# Editing a minibinder against peptidyl-prolyl cis-trans isomerase

The target was a peptidyl-prolyl cis-trans isomerase.

Target sequence: MTIATGDSVSIEYTGRLEDGTVFDTSRESVAEETELADEQPDREFTPLTVEVGAGQVIDGLEDALIGMEPGDTPTVRIPPEKGYGEWSEERVRTFDPAELSQQLGDEQPEEGMFLQTQDGNLAEITEVTDEVIRVDFNPQLAGETLEFDIEVVSVAN

Starting binder: MLKIDLRKMKEKERLVLKSKKGKIVYLYKKKINDKVKYRLSFYDEKGKYKSFLISNAKYLFLDFQ

In silico complex, binder last:
Amino acid sequence: MTIATGDSVSIEYTGRLEDGTVFDTSRESVAEETELADEQPDREFTPLTVEVGAGQVIDGLEDALIGMEPGDTPTVRIPPEKGYGEWSEERVRTFDPAELSQQLGDEQPEEGMFLQTQDGNLAEITEVTDEVIRVDFNPQLAGETLEFDIEVVSVAN
Amino acid sequence: MLKIDLRKMKEKERLVLKSKKGKIVYLYKKKINDKVKYRLSFYDEKGKYKSFLISNAKYLFLDFQ
Repeated sequence: MTIATGDSVSIEYTGRLEDGTVFDTSRESVAEETELADEQPDREFTPLTVEVGAGQVIDGLEDALIGMEPGDTPTVRIPPEKGYGEWSEERVRTFDPAELSQQLGDEQPEEGMFLQTQDGNLAEITEVTDEVIRVDFNPQLAGETLEFDIEVVSVAN
Repeated sequence: MLKIDLRKMKEKERLVLKSKKGKIVYLYKKKINDKVKYRLSFYDEKGKYKSFLISNAKYLFLDFQ
């Protein structure tokens, strides 16, 4: 039975960046080997259930699942545009130094400061000058090519 | 607003933090390919797991706005 849009699929996965860094996995053994289990103590590492076509996972993963069958174990390469997006200069904002310092509780802005925004995302101060502060609001994995090892555990329709 | 000096964390140290809204946030320091990284993890208000891997970081400000 091959996976199609509308199917409910159970998968194991391990996601890596180009440098080999594991950024996410469903497998407990991988999470223990990579310290993700120590990093994420509240998280249960079990197969992920995906409703294909519902936008529950990144586009590149949804696209790749179409046509797979239970027991398939492919490795899939996902470019940024089908992953977490291209990095975009439009998501870099400039701030007046005094204004940003005030928002930081009068702390001096420095490169390497990370700010958790109201939506729970992180922004990074990447440039500090006397005239402007630049803050990068791109998603953390923007611009990254992703590689997923997938195992299709089951398919239901 | 909570300010954390990331450079004061020890390798493989996990901090358990509470946001202004009372949510539990985990912050973990590790080394990957000889580079220092920090992972920030939490469940959001919808129960969806969120995780951020950051590098080249000095400070983290929680509840910025």

All structures and binding outcomes described here were computed, and none was checked by experiment.

## K58Q

The first candidate carried K58Q, in the loop before the binder's sixth strand, and was predicted to bind worse than the start. Glutamine kept the backbone hydrogen bond to target G112 and added one to the backbone of E111, but no longer lay against G112. The neighboring binder Y59 also lost its backbone bond to that glycine, suggesting that the strand pairing between the proteins had frayed.

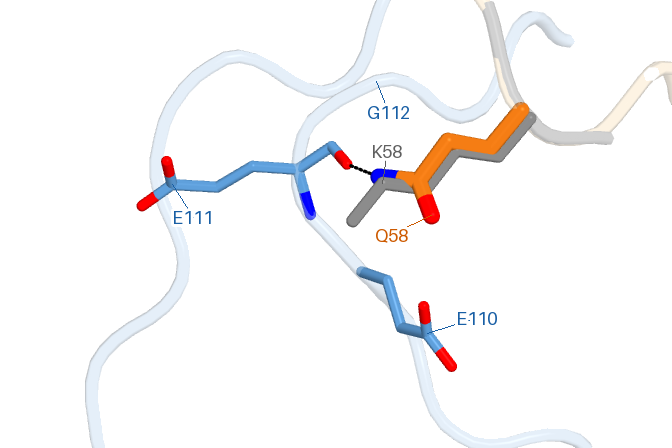
K58Q, with the old side chain in gray, the new one in orange, and target E110, E111 and G112 in blue. Only one of the repeated predictions is pictured each time, with dashes for its possible hydrogen bonds; the discussion ignores those that don't recur across predictions.

## N56E

N56E, close by in the same loop, also reduced predicted binding. Asparagine had only grazed target G112, F114 and E124, and glutamate grazed G112 alone. Binder Y59 again lost its backbone bond to target G112, so the cost may have been indirect. The start remained the running best.

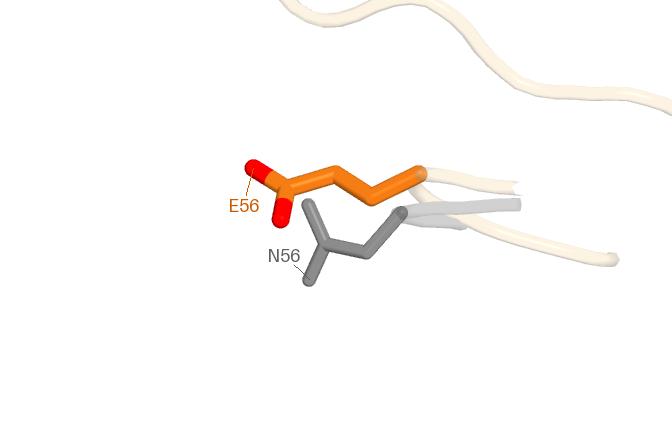
N56E, with no target residue near enough to be drawn.

## F61I

With F61I in the sixth strand, the candidate came out ahead in the prediction and became the running best. Isoleucine preserved the backbone bonds to target F114 and Q116 and the packing against M113 and L115, while giving up the ring's contacts with L104 and E107. Beta-branched residues favor strands, so it may have supported the pairing better despite touching less of the target.

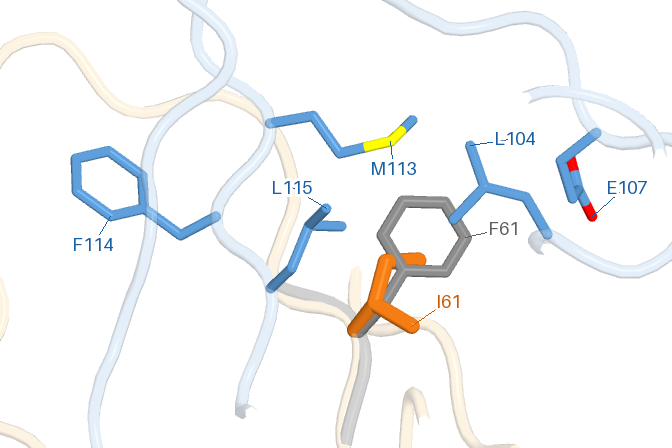
F61I among target L104, E107, M113, F114 and L115.

## F52S

F52S, in the fifth strand, was predicted to be severely damaging. Phenylalanine had rested against target N121, L122 and Q140. The serine variant could not be placed reliably on the target, so its contacts were unknown. A side chain this short probably left the patch uncovered.

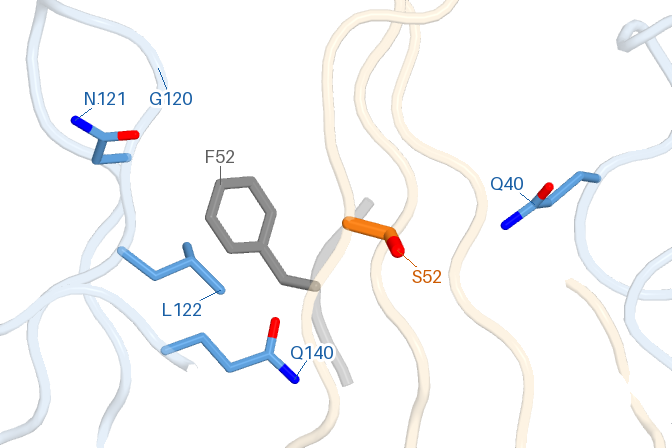
F52S, laid onto the earlier design's pose, with target Q40, G120, N121, L122 and Q140.

## L40A

Predicted binding was reduced by L40A in the fourth strand. Leucine had packed against target L122, which alanine scarcely reached, and hydrogen bonds from binder K30 to target T34 and from binder S51 to target Q40 disappeared. Trimming a hydrophobic contact may have loosened the fit across the sheet.

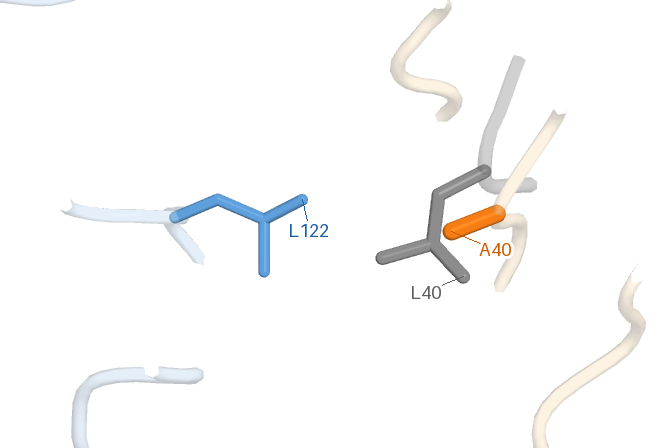
L40A opposite target L122.

## R14K

The conservative edit R14K, in the second strand, left predicted binding unchanged. Arginine had hydrogen-bonded to the backbone of target D38 and leaned on P41, whereas lysine lay against D38 and formed a salt bridge with it. That ion pair may have offset the lost contacts, which included the bond from binder K30 to target T34. The edit was not kept.

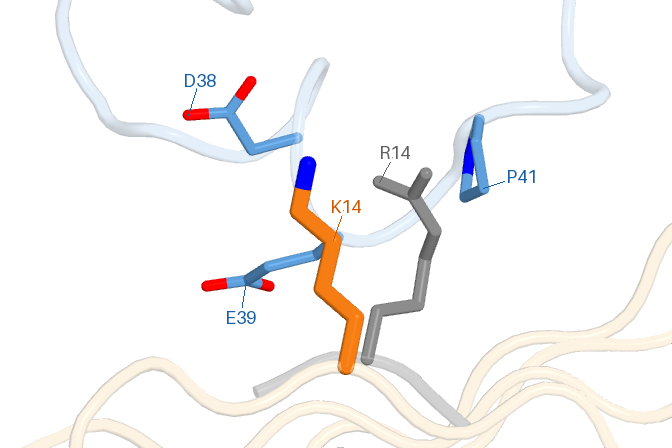
R14K near target D38, E39 and P41.

## Y43W+L53N

A candidate combining Y43W+L53N, in the fourth and fifth strands, came out far behind in the prediction. Tyrosine had packed against target D42, but tryptophan only brushed D42 and the target's R43. At binder position 53, a backbone hydrogen bond to target Q140 gave way to a faint touch. Both sites lost contact, so neither edit could be blamed alone.

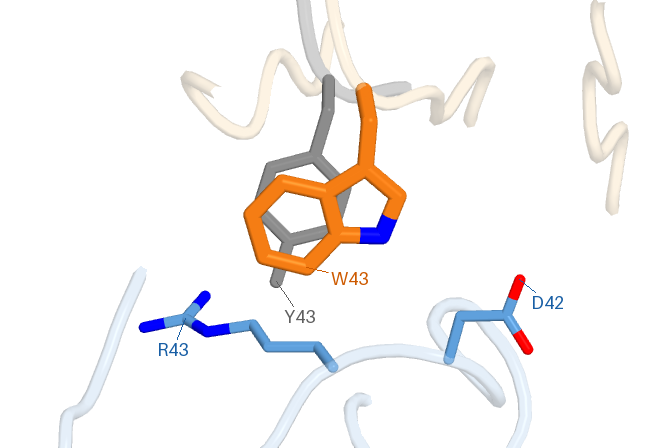
Y43W beside target D42 and R43.

## K30T

K30T, in the third strand, was predicted to be tolerated, with no gain. Threonine still touched target E39 but lacked lysine's salt bridge to it and its hydrogen bond to the backbone of T34. Attractive as those interactions looked, they seemed dispensable in this design. The running best retained lysine.

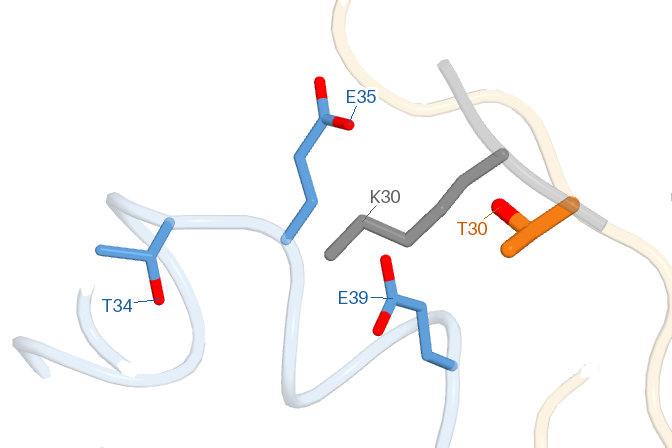
K30T with target T34, E35 and E39.

## Y43R

Predicted binding improved with Y43R in the fourth strand. Where tyrosine had simply rested on target D42, arginine formed a salt bridge with its side chain and a hydrogen bond to its backbone. A positive charge plausibly suited this acidic loop. Other contacts shifted too: target E35 traded a salt bridge with binder K12 for a hydrogen bond with binder Y28. Y43R joined F61I in the running best.

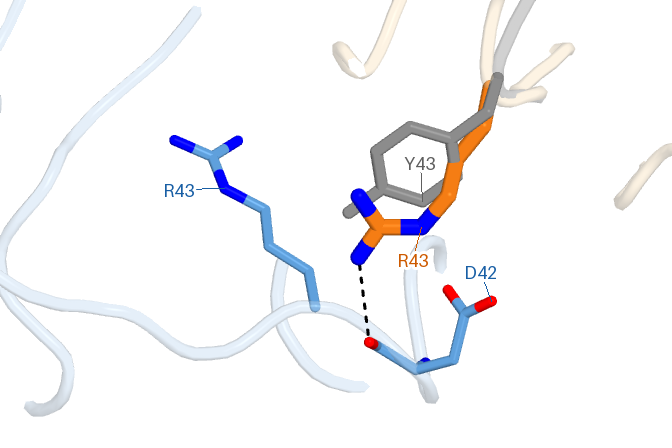
The binder's Y43R edit beside the target's D42 and R43.

## R14L

Removing a second-strand charge with R14L made no appreciable difference to predicted binding. Leucine kept the contact with target P41 and lost the hydrogen bond to the backbone of D38. Together with R14K, this suggested a permissive position that did not depend on that bond. Arginine stayed.

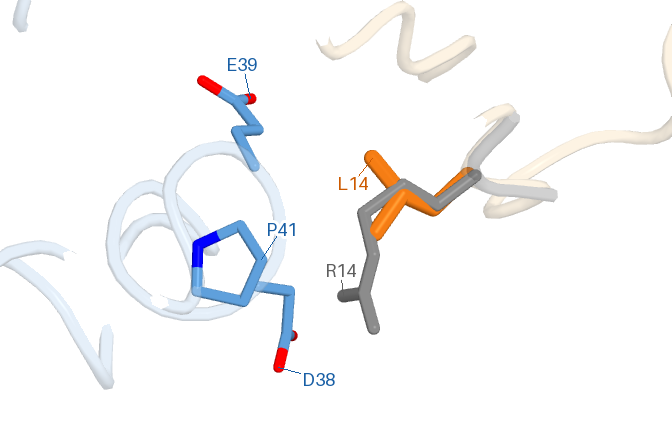
R14L near target D38, E39 and P41.

## F52E

The F52E candidate finished level with the running best in the prediction and was not adopted. Glutamate still packed against target L122 and Q140, though not G120, and binder I54 gained contact with target Q140. Compared with serine's earlier result, this hinted that reach mattered more than an aromatic ring, since glutamate's methylene groups can also supply packing surface.

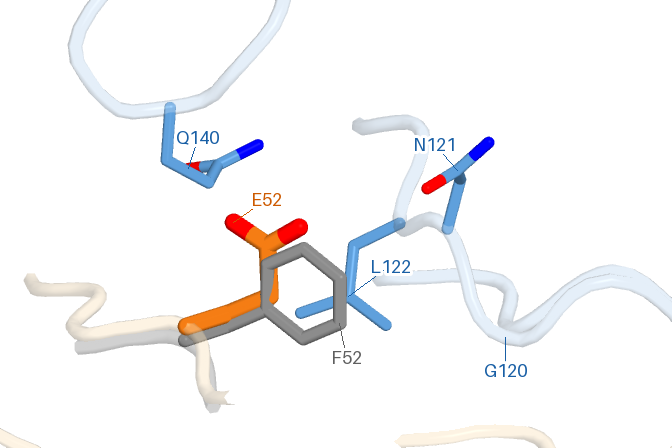
F52E against target G120, N121, L122 and Q140.

## K23R+Y28H

Together, the third-strand edits K23R+Y28H were predicted to be advantageous, and both were carried forward. Lysine had made no lasting target contact, while arginine reached the backbone of target Q118. Histidine moved position 28's hydrogen bond from target E35 to E39 and let go of D38.

Nearby, binder R14 and K30 gained salt bridges to target D38 and E35 respectively, although binder R43 lost its bridge to target D42. The benefit could have come from the new backbone bond, the rearrangement along the acidic helix, or both.

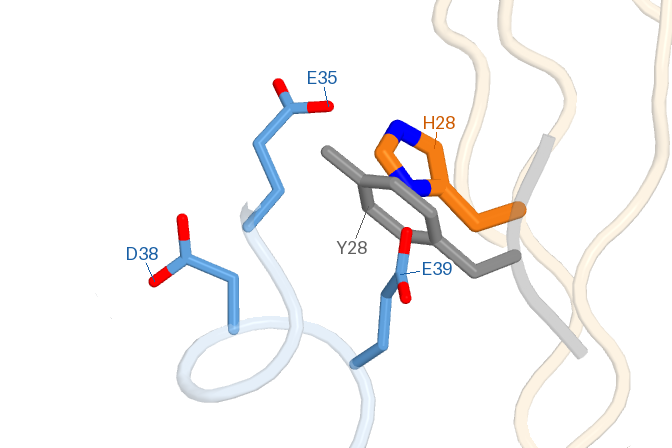
Y28H facing target E35, D38 and E39.

## S51Y

With S51Y in the fifth strand, the design was predicted to bind worse. Serine had hardly reached target F23 and Q40, whereas tyrosine packed against F23 and L36 and bonded to the F23 backbone. However, binder R39 lost its hydrogen bond to the backbone of target V22. The bulky ring may have disturbed a neighbor's more useful interaction.

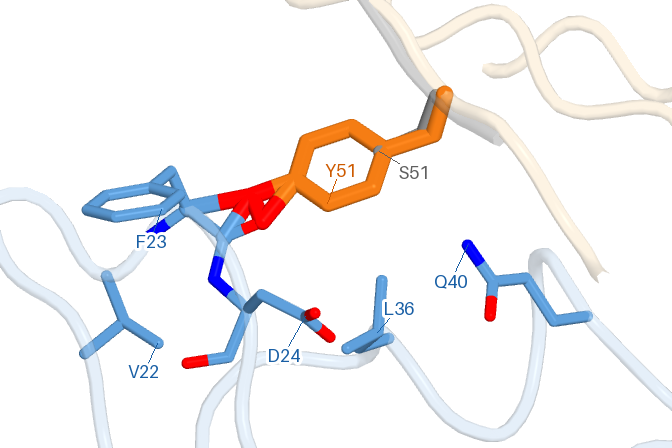
S51Y among target V22, F23, D24, L36 and Q40.

## K30E

The third-strand charge reversal K30E sharply reduced predicted binding. Lysine had formed salt bridges with target E35 and E39 and a hydrogen bond to the T34 backbone. Glutamate instead put a negative charge beside target E39, which also lost its bridge to binder R39. Since neutral threonine had been tolerated in an earlier design, repulsion was a likelier cause than the missing lysine alone.

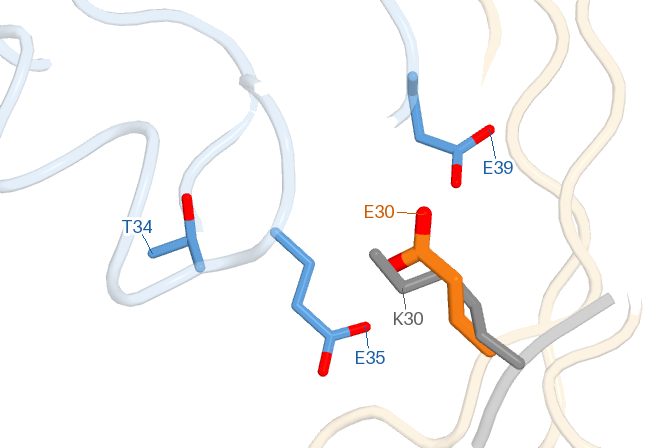
K30E with target T34, E35 and E39.

## S41Y

S41Y, in the fourth strand, came out behind in the prediction. A serine that only skimmed target E39 and Q40 became a tyrosine that lay along Q40, P41 and D42 and hydrogen-bonded to D42. Meanwhile, binder R39 lost its contacts with target V22 and L36, and binder Y49 no longer rested on target Q40. As with S51Y, added bulk seemed to gain contacts at its neighbors' expense.

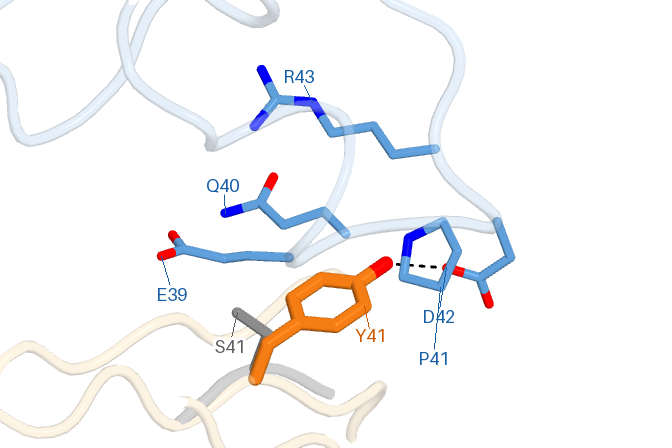
S41Y alongside target E39, Q40, P41, D42 and R43.

## Y26M

Predicted binding was essentially unchanged by Y26M in the third strand. Methionine settled against target E39 where tyrosine had used P41. Binder Y49 also lost its hold on target P41, while binder I54 picked up target L122. These shifts apparently balanced out, and tyrosine was retained.

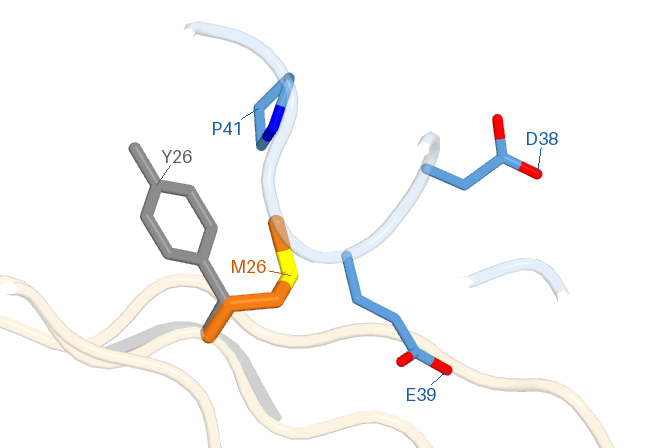
Y26M near target D38, E39 and P41.

## S41H+Y49T

The candidate with S41H+Y49T, on the fourth and fifth strands, was predicted to bind far worse. Histidine gained packing and hydrogen bonds with target E39 and Q40. Threonine, however, kept little of tyrosine's contact with target Q40, P41 and R43, and lost its bond to the P41 backbone. Binder R39 again lost its bond to target V22. Crowding at position 41 and loss of the ring at 49 were both plausible causes, and this pair could not separate them.

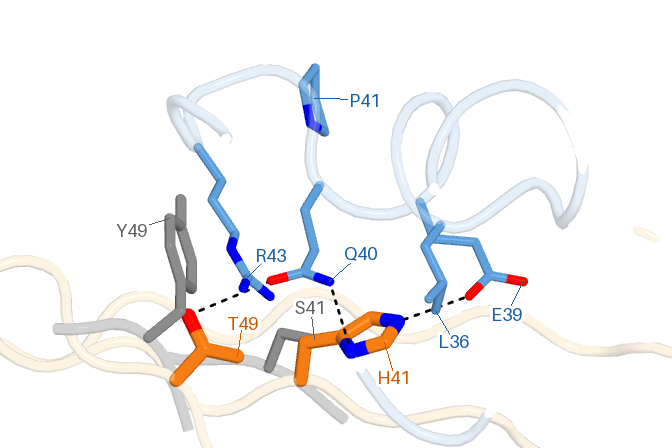
S41H+Y49T with target L36, E39, Q40, P41 and R43.

## H28Y+L62Y

H28Y+L62Y, a third-strand reversion paired with a larger sixth-strand residue, was predicted to be highly damaging. The restored binder Y28 bonded to target E35 in place of E39, and binder Y62 lay against target Q116 as leucine had. Salt bridges from binder R14 to target D38 and from binder K30 to target E35 vanished, as did the bond from binder R23 to target Q118. This fitted a role for histidine in organizing nearby charges, but a cost from L62Y could not be excluded.

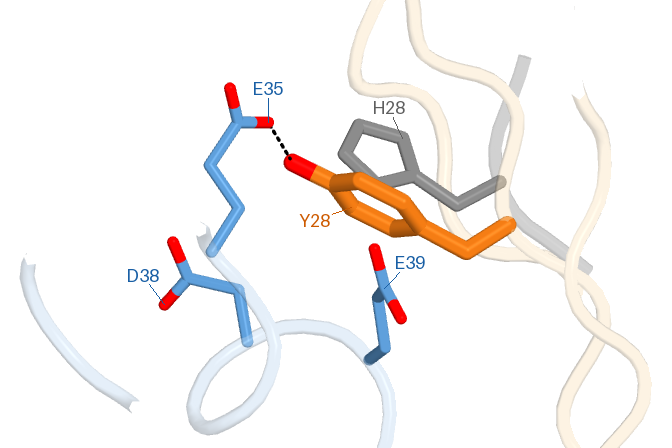
H28Y facing target E35, D38 and E39.

## The final design: K23R+Y28H+Y43R+F61I

The best design overall carried K23R+Y28H+Y43R+F61I and was predicted to bind far better than the start, with a confidently modelled interface.

Final binder: MLKIDLRKMKEKERLVLKSKKGRIVYLHKKKINDKVKYRLSFRDEKGKYKSFLISNAKYLILDFQ

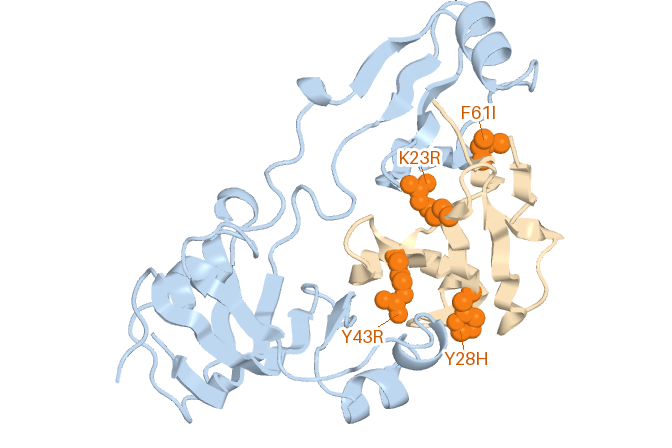
The whole final complex, with the target in pale blue, the binder in pale orange, and the side chains changed by K23R+Y28H+Y43R+F61I as orange spheres.

## What this target wanted from a binder

The predictions favored a binder that engaged two different surfaces. On one, binder residues 58 to 64 paired backbone to backbone with the target strand from G112 to Q116, with isoleucine preferred over phenylalanine at 61. Nearby, target L122 called for side chains long enough to reach it: leucine at binder position 40, and phenylalanine or glutamate at 52.

On the other, the target's acidic stretch from E35 to D42 was met by positive charges and hydrogen-bond donors, including binder R14, K30 and R39. Arginine was favored at binder position 43, as was histidine at 28 when introduced with arginine at 23, which reached across to target Q118. Binder Y49 covered the target loop around P41, though its contribution was never isolated. Binder positions 14, 26 and 30 accepted the neutral replacements tried.

The predictions argued against a negative charge at binder position 30, very small side chains at 40 or 52, and loop edits at 56 or 58 that shortened the strand pairing. They also favored leaving serine at 41 and 51, where larger rings made new contacts but disrupted those of binder R39.